Mutating a nanobody against a Bradyrhizobium protein

The target is a ketopantoate reductase C-terminal domain-containing protein from an unclassified Bradyrhizobium.

Target sequence: TANIDGVQWGKLIVNLNNALNALSNIPLRQQLAQRGWRQLFADQMAEGLAAVRAEGIAPVSPTPLPSSWMPHLLRLPDTLFGMLLGRTMKIDPEARSSMWEDLQRRRRTEIDYLQGVITAIADRRGLEAPLSRRIIALIRKAEADGKGSPGLTPEQIRAASS

Starting nanobody, numbered sequentially along the chain: QVQLVESGGGLVQPRGSLRLSCAASGFTVDDADMSWYRQAPGKEREMVSTIIAFDGSINYSDSVKGRFTISRDNAKNTVYLHMNSLKPEDTAVYYCNAEVGYSSPWGQGTQVTVSS

In silico complex, binder last:
Amino acid sequence: TANIDGVQWGKLIVNLNNALNALSNIPLRQQLAQRGWRQLFADQMAEGLAAVRAEGIAPVSPTPLPSSWMPHLLRLPDTLFGMLLGRTMKIDPEARSSMWEDLQRRRRTEIDYLQGVITAIADRRGLEAPLSRRIIALIRKAEADGKGSPGLTPEQIRAASS
Amino acid sequence: QVQLVESGGGLVQPRGSLRLSCAASGFTVDDADMSWYRQAPGKEREMVSTIIAFDGSINYSDSVKGRFTISRDNAKNTVYLHMNSLKPEDTAVYYCNAEVGYSSPWGQGTQVTVSS
Repeated sequence: TANIDGVQWGKLIVNLNNALNALSNIPLRQQLAQRGWRQLFADQMAEGLAAVRAEGIAPVSPTPLPSSWMPHLLRLPDTLFGMLLGRTMKIDPEARSSMWEDLQRRRRTEIDYLQGVITAIADRRGLEAPLSRRIIALIRKAEADGKGSPGLTPEQIRAASS
Repeated sequence: QVQLVESGGGLVQPRGSLRLSCAASGFTVDDADMSWYRQAPGKEREMVSTIIAFDGSINYSDSVKGRFTISRDNAKNTVYLHMNSLKPEDTAVYYCNAEVGYSSPWGQGTQVTVSS
């Protein structure tokens, strides 16, 4: 029950990167190699964790460390991150998120079931989720434009109006 | 084997105080994100307070800020919830939770009842 819910929510937290990868138009391995992208992912995780806990859910970390550690590890400089995690992460160099595939194939993405869940909780609990809202807006625009991934940089995502 | 045992619940008068304890075994409390949650009858479980493994930072729900204090005692491997200025609305089963790697075990809970 609670452990099962925690596992699903822990997976949701990690999967929040799917939208960032979709907006980036670069493979996941390349995305995670860049601190700017990892900092965005860390900020997104922090918003997600705060929302999930506010909803009464204790997420289950999919790693050997507690959930709160991952945002801090993601924010490390590229050299330290690479030394710590990079050699153990065997990611296909060409792998991209399923949400990126959805954009390329002009399909509706699952943004409502990812970042949308975070913003729904935030609305009910009186929390702020500005990055989640911005990412939703950017994904919705990409869906509407029908031109695949917009190929944004982390700086462009941070500067975008929602 | 990871276990969490809550204690310290009971019946208390309004504006009274209570200290809950969560004794942990199978892991060290400063290696986990330790939380208190509560669930009142007919309501959804809600977060009360969390103390983060990484840097010891603490969060409280708005409903308990200024009245409740979370702390941990590494020597006793125990987390506390110090509850002051108690209100009937604080009546609930209080649960200790530990977010460790790959799992987030729960205690069985301890009842706190604030008489009206």

All structures and outcomes here come from computation, not from experiment.

Q: Does the p.Asp33Glu, p.Phe54Leu variant of the binder hold the target more tightly than the starting design, our first baseline?

A: No; predicted binding is far weaker. In the baseline, CDR1's Asp33 forms a salt bridge with target Arg53 and hydrogen-bonds to target Ser68, while CDR2's Phe54 rests against target Trp69 and His72. The variant cannot be placed reliably. Glutamate keeps the charge but may overreach, and leucine gives up the aromatic ring; either could be responsible.

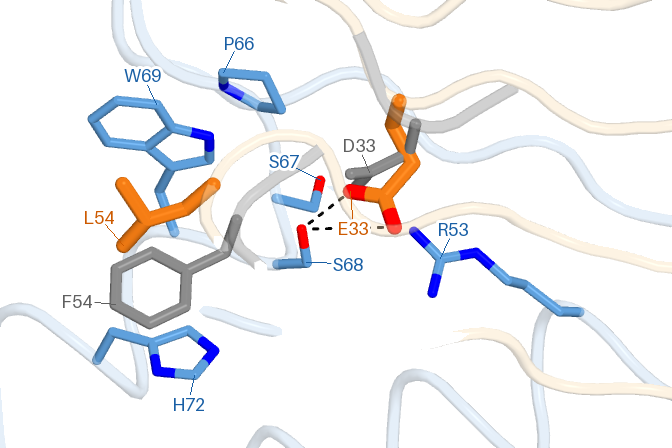
Binder p.Asp33Glu and p.Phe54Leu, with old side chains gray, new ones orange, and target residues including Arg53, Ser68, Trp69 and His72 blue. Each close-up shows one of several predicted models, with close polar atoms joined by dashes; the text goes by what most predictions agree on, which may be fewer bonds.

Q: What happens to binding if we go with p.Asp31Tyr and p.Gly101Pro?

A: It is predicted to get much weaker. Binder Asp31 only grazes target Pro66, and Gly101 in CDR3 skims the target loop from Ser61 to Pro66. No convincing complex emerges after the change. Position 101 may need glycine's small size or backbone freedom, though the trial does not isolate it.

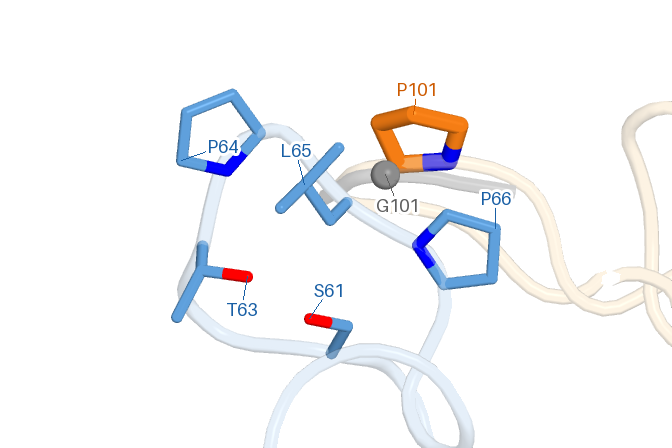
Binder p.Gly101Pro beside target Ser61 and Thr63 through Pro66.

Q: Is the p.Asp31Tyr, p.Tyr102Phe variant worth synthesizing if my goal is tighter binding?

A: No, it is predicted to bind worse. In CDR3, Phe102 preserves tyrosine's backbone hydrogen bonds with target Ser61 and Thr63 and its packing against target Pro62, Thr63 and Pro64. Binder Tyr31 still grazes target Pro66 and now brushes Trp69, while framework Met47 loses its packing against target Arg53. The contacts at the mutated sites do not explain the decline.

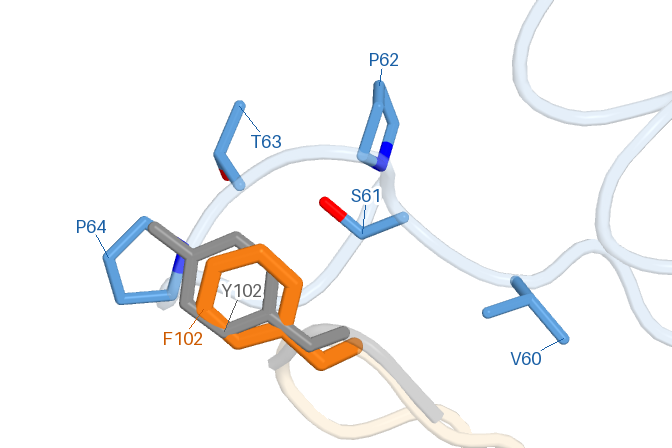
Binder p.Tyr102Phe beside target Val60 through Pro64.

Q: I'm thinking about p.Ser35Val and p.Ile52Pro for the binder. Worth it?

A: Probably, yes. A gain in binding is predicted, and both mutations join the baseline. Ser35 in CDR1 has no consistent partner, whereas valine packs against target Arg53, plausibly suiting the nonpolar stem of that side chain. In CDR2, proline reduces Ile52's packing on target Ser68 to a light touch. Meanwhile, binder Asp33 gains packing against target Arg53 and Ser68, and binder Ala53 against target Pro66. The benefit may lie partly in how these neighbours settle.

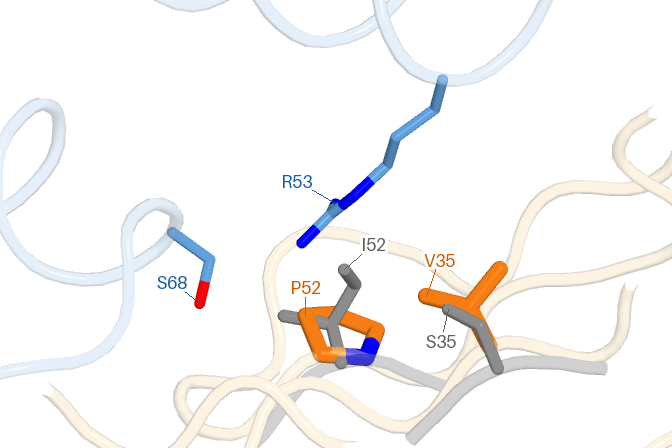
Binder p.Ile52Pro and p.Ser35Val with target Arg53 and Ser68.

Q: In which direction do p.Asp33Ser and p.Phe54Tyr push binding?

A: Sharply downward, by prediction. Serine lacks the charge behind binder Asp33's salt bridge to target Arg53, and tyrosine adds a hydroxyl to the ring lying against target Trp69 and His72. The lost charge is a plausible cause, but the variant has no dependable bound structure to check.

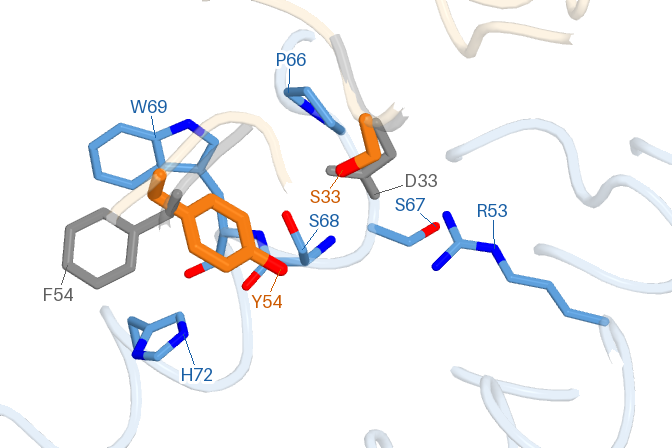
Binder p.Phe54Tyr and p.Asp33Ser, laid onto the baseline pose near target Arg53, Ser68, Trp69 and His72.

Q: Would you expect p.Phe54His and p.Ser103Pro to destabilise the binder–target complex?

A: Yes, severe destabilisation is predicted, leaving the binder's position uncertain. Histidine offers target Trp69 and His72 a smaller, more polar ring than Phe54 does. Ser103 in CDR3 hardly meets target Val60, but proline there could distort the adjacent backbone of Tyr102, which hydrogen-bonds to the target.

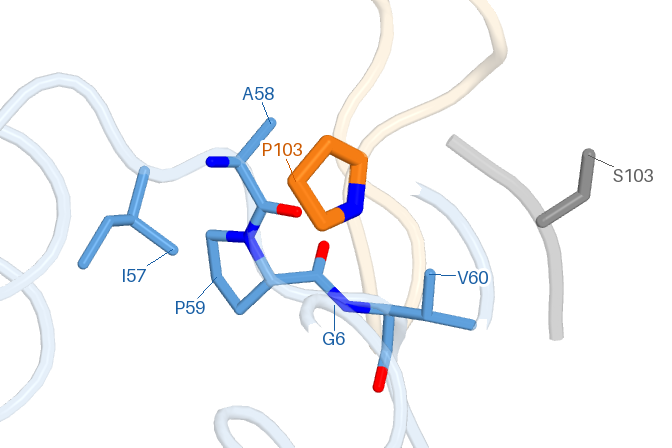
Binder p.Ser103Pro, laid onto the baseline pose near target Ile57 through Val60.

Q: Does the p.Ala32Pro, p.Ser104Gly variant bind the target more tightly than the baseline?

A: No; computed binding is far weaker, with no trustworthy placement. Ala32 in CDR1 only brushes target Pro66, but proline might disturb binder Asp33 next door. In CDR3, glycine removes the hydroxyl that lets Ser104 hydrogen-bond to the backbone of target Pro59, and may also loosen the loop.

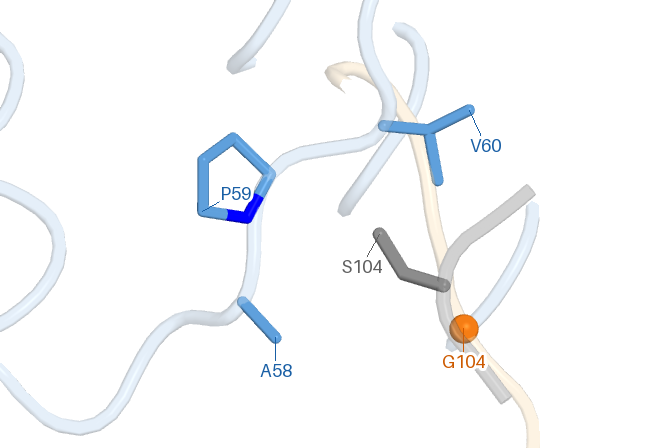
Binder p.Ser104Gly, laid onto the baseline pose near target Ala58, Pro59 and Val60.

Q: What happens to binding if we go with p.Pro52Asn and p.Val100Ala?

A: It is predicted to improve, and both mutations are carried forward. Where binder Pro52 scarcely reaches target Ser68, asparagine packs against it and hydrogen-bonds to target Arg53, a natural partner for an amide oxygen. In CDR3, Ala100 trades valine's faint contact with target Pro64 for faint ones with Ser61, Leu65 and Pro66.

Elsewhere, binder Thr50 gains packing on target Arg53, and binder Asn97 on target Ala58. Binder Asp33 loses packing on target Arg53 and Pro66, and binder Glu99 loses a hydrogen bond to the backbone of target Ser61. Asn52's new bond is an appealing explanation, but Ala100 may contribute too.

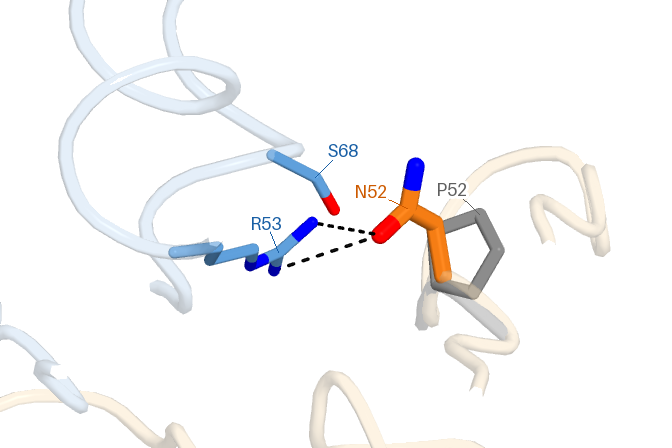
Binder p.Pro52Asn with target Arg53 and Ser68.

Q: Is the p.Asp31Tyr, p.Glu99Ser variant worth synthesizing for tighter binding?

A: No, it is expected to bind far worse. Glu99 in CDR3 forms a salt bridge with target Arg53 and lies against target Ala58 and Pro59. Serine is short and neutral, so probably cannot fill that role, and no reliable complex results. Tyr31, replacing a marginal contact with target Pro66, may share the blame.

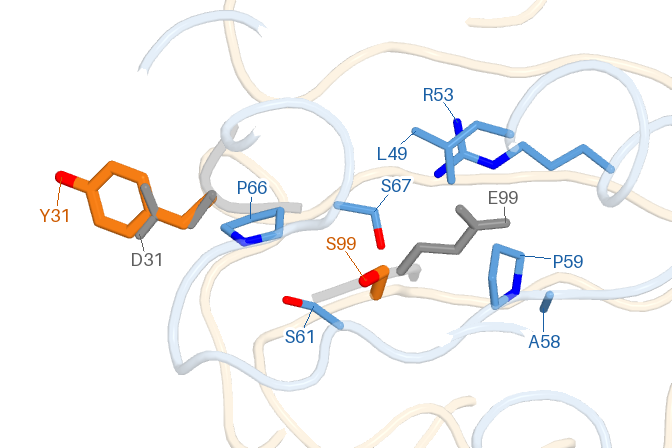
Binder p.Glu99Ser and p.Asp31Tyr with target residues including Arg53, Ala58, Pro59 and Pro66.

Q: I'm thinking about p.Gly101Asn and p.Tyr102Ile. Worth it?

A: Probably not; binding is predicted to fall steeply. Unlike the lightly touching glycine, Asn101 packs against target Pro64 and hydrogen-bonds to its backbone. But Ile102 merely brushes target Val60, giving up tyrosine's backbone bonds and packing along target Ser61 to Pro64. Binder Asn52 also loses its hold on target Arg53 and Ser68, and binder Asp33 its bond to the backbone of target Ser68.

Binder Glu99 gains packing on target Arg53, and binder Ala100 and Trp106 gain backbone bonds to target Ser61 and Thr1, respectively. Together this suggests a shifted interface whose new contacts fail to replace the old.

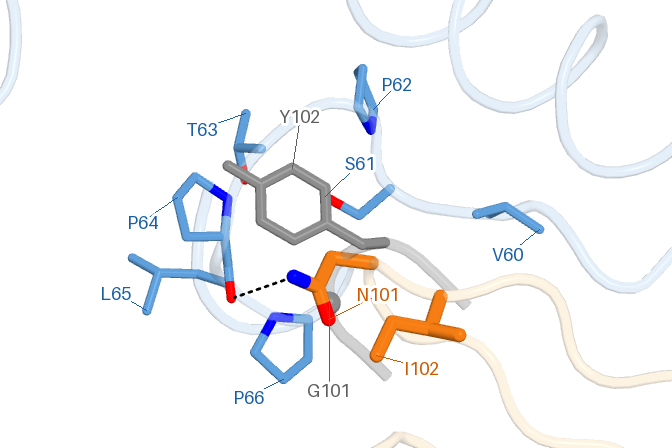
Binder p.Gly101Asn and p.Tyr102Ile along target Val60 through Pro66.

Q: In which direction do the binder mutations p.Ala53Ser and p.Asn59Pro push binding?

A: Upward, by prediction, so both CDR2 mutations enter the baseline. Binder Ala53 packs against target Pro66; serine, similarly small but carrying a hydroxyl, instead hydrogen-bonds to target Trp69. Packing is lost between binder Asp33 and target Ser68, and between binder Thr50 and target Arg53. Binder position 59 has no lasting target contact before or after, though proline could help by stiffening the backbone.

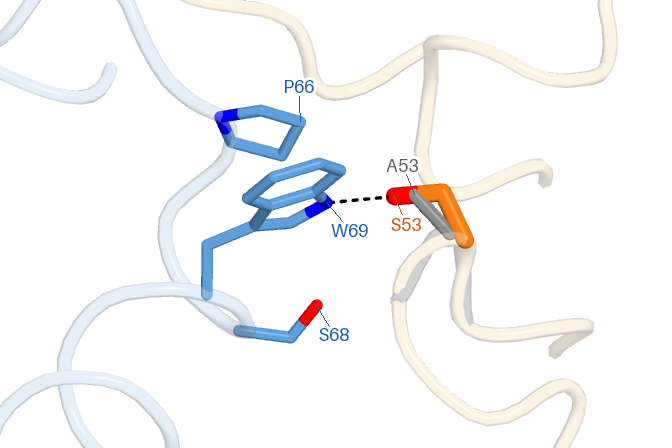
Binder p.Ala53Ser with target Pro66, Ser68 and Trp69.

Q: Would you expect p.Val35Asp and p.Ser103Tyr to destabilise the complex?

A: Yes, it is predicted to be much less stable, with no clear binding mode. In this baseline, binder Val35 only grazes target Arg53, as binder Ser103 does target Val60. Another acid near that arginine may be repelled by binder Asp33 and Glu99, or tyrosine may be too bulky at 103.

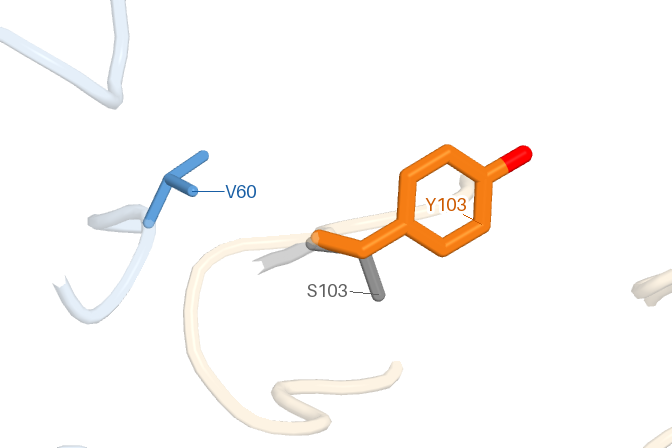
Binder p.Ser103Tyr, laid onto the baseline pose beside target Val60.

Q: Does the p.Ser53Glu, p.Gly101Gln variant of the binder bind more tightly than the baseline?

A: No; modelled binding is much weaker, and the variant's contacts are unresolved. Glutamate puts a long, charged side chain where binder Ser53 hydrogen-bonds to target Trp69. Glutamine adds bulk where Gly101 skirts the target's Ser61 to Pro66 loop. Either site may prefer a small residue.

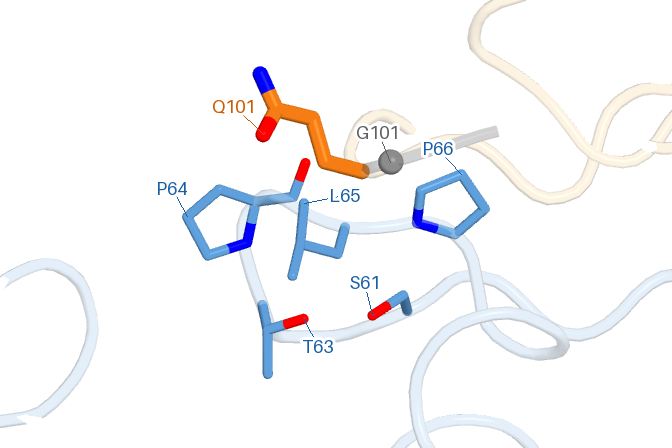
Binder p.Gly101Gln beside target Ser61 and Thr63 through Pro66.

Q: What happens to binding if we go with p.Phe54Tyr and p.Tyr102His?

A: It is predicted to weaken greatly, and no credible complex is found. Binder Phe54 leans on target Trp69 and His72, while Tyr102 covers target Pro62 to Pro64 and pairs with the loop's backbone. Both replacements remain aromatic but are more polar, which may suit these surfaces poorly.

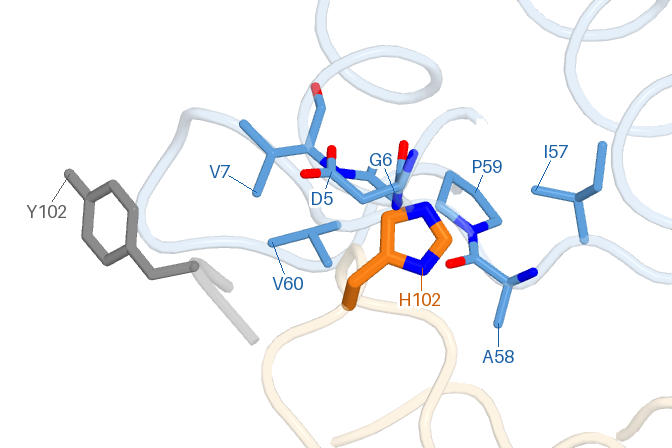
Binder p.Tyr102His, laid onto the baseline pose with target Asp5 through Val7 and Ile57 through Val60.

Q: Is the p.Asp55Glu, p.Gly101Ile variant worth synthesizing if I want tighter binding?

A: No, it is predicted to bind far worse. Asp55 in CDR2 sits against target His72, and glutamate lengthens that side chain. Isoleucine puts a branched side chain where Gly101 passes the target loop. The variant cannot be positioned with confidence, so the cause is uncertain, but the result fits a preference for glycine at 101.

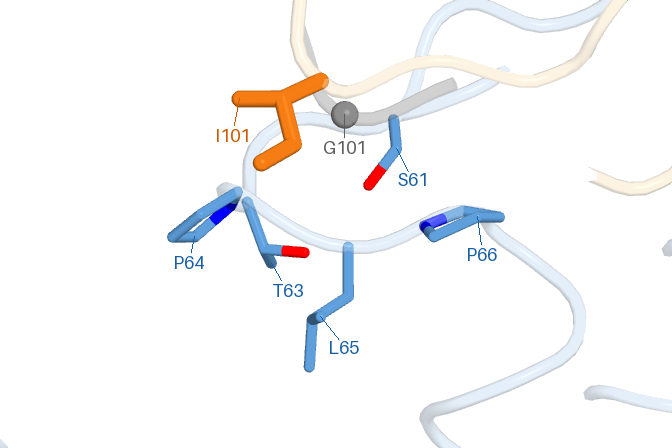
Binder p.Gly101Ile beside target Ser61 and Thr63 through Pro66.

The best design overall carries p.Ser35Val, p.Ile52Asn, p.Ala53Ser, p.Asn59Pro and p.Val100Ala. It is predicted to bind far better than the start, with a confidently modelled interface.

Final sequence: QVQLVESGGGLVQPRGSLRLSCAASGFTVDDADMVWYRQAPGKEREMVSTINSFDGSIPYSDSVKGRFTISRDNAKNTVYLHMNSLKPEDTAVYYCNAEAGYSSPWGQGTQVTVSS

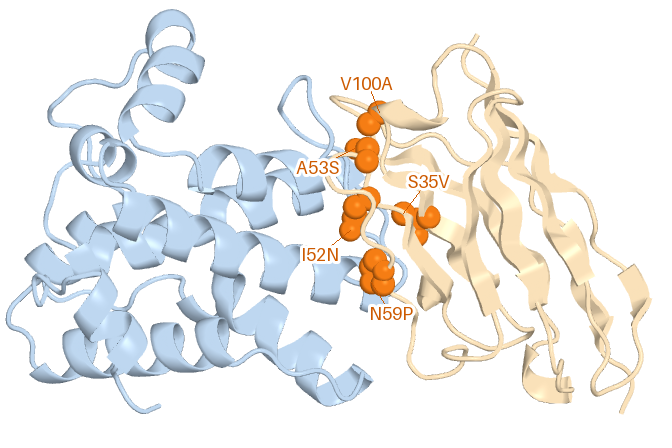
The whole final complex, with the target pale blue, the binder pale orange and side chains that differ from the start as orange spheres.

So what does this target want? The predictions favor surrounding target Arg53 with acids at binder positions 33 and 99, an amide at 52 and methionine packing at 47. Along the target's proline-rich loop, they favor binder Tyr102 for packing and backbone pairing, with Gly101 beside it and a hydroxyl at 104. Near target Trp69 and His72, they favor a small hydrogen-bonding residue at binder position 53 and phenylalanine at 54. Framework residues Tyr37, Arg45 and Trp106 hold target Gly56 to Ala58, and binder Glu44 forms a salt bridge with target Arg125, though no trial tests these.

The predictions disfavor variants that alter binder Asp33, Glu99, Phe54, Gly101 or Tyr102, even conservatively, or that put tyrosine at 31. Because mutations come in pairs, these single-position lessons are inferences. The predicted gains all come from keeping those anchors and making modest changes around them.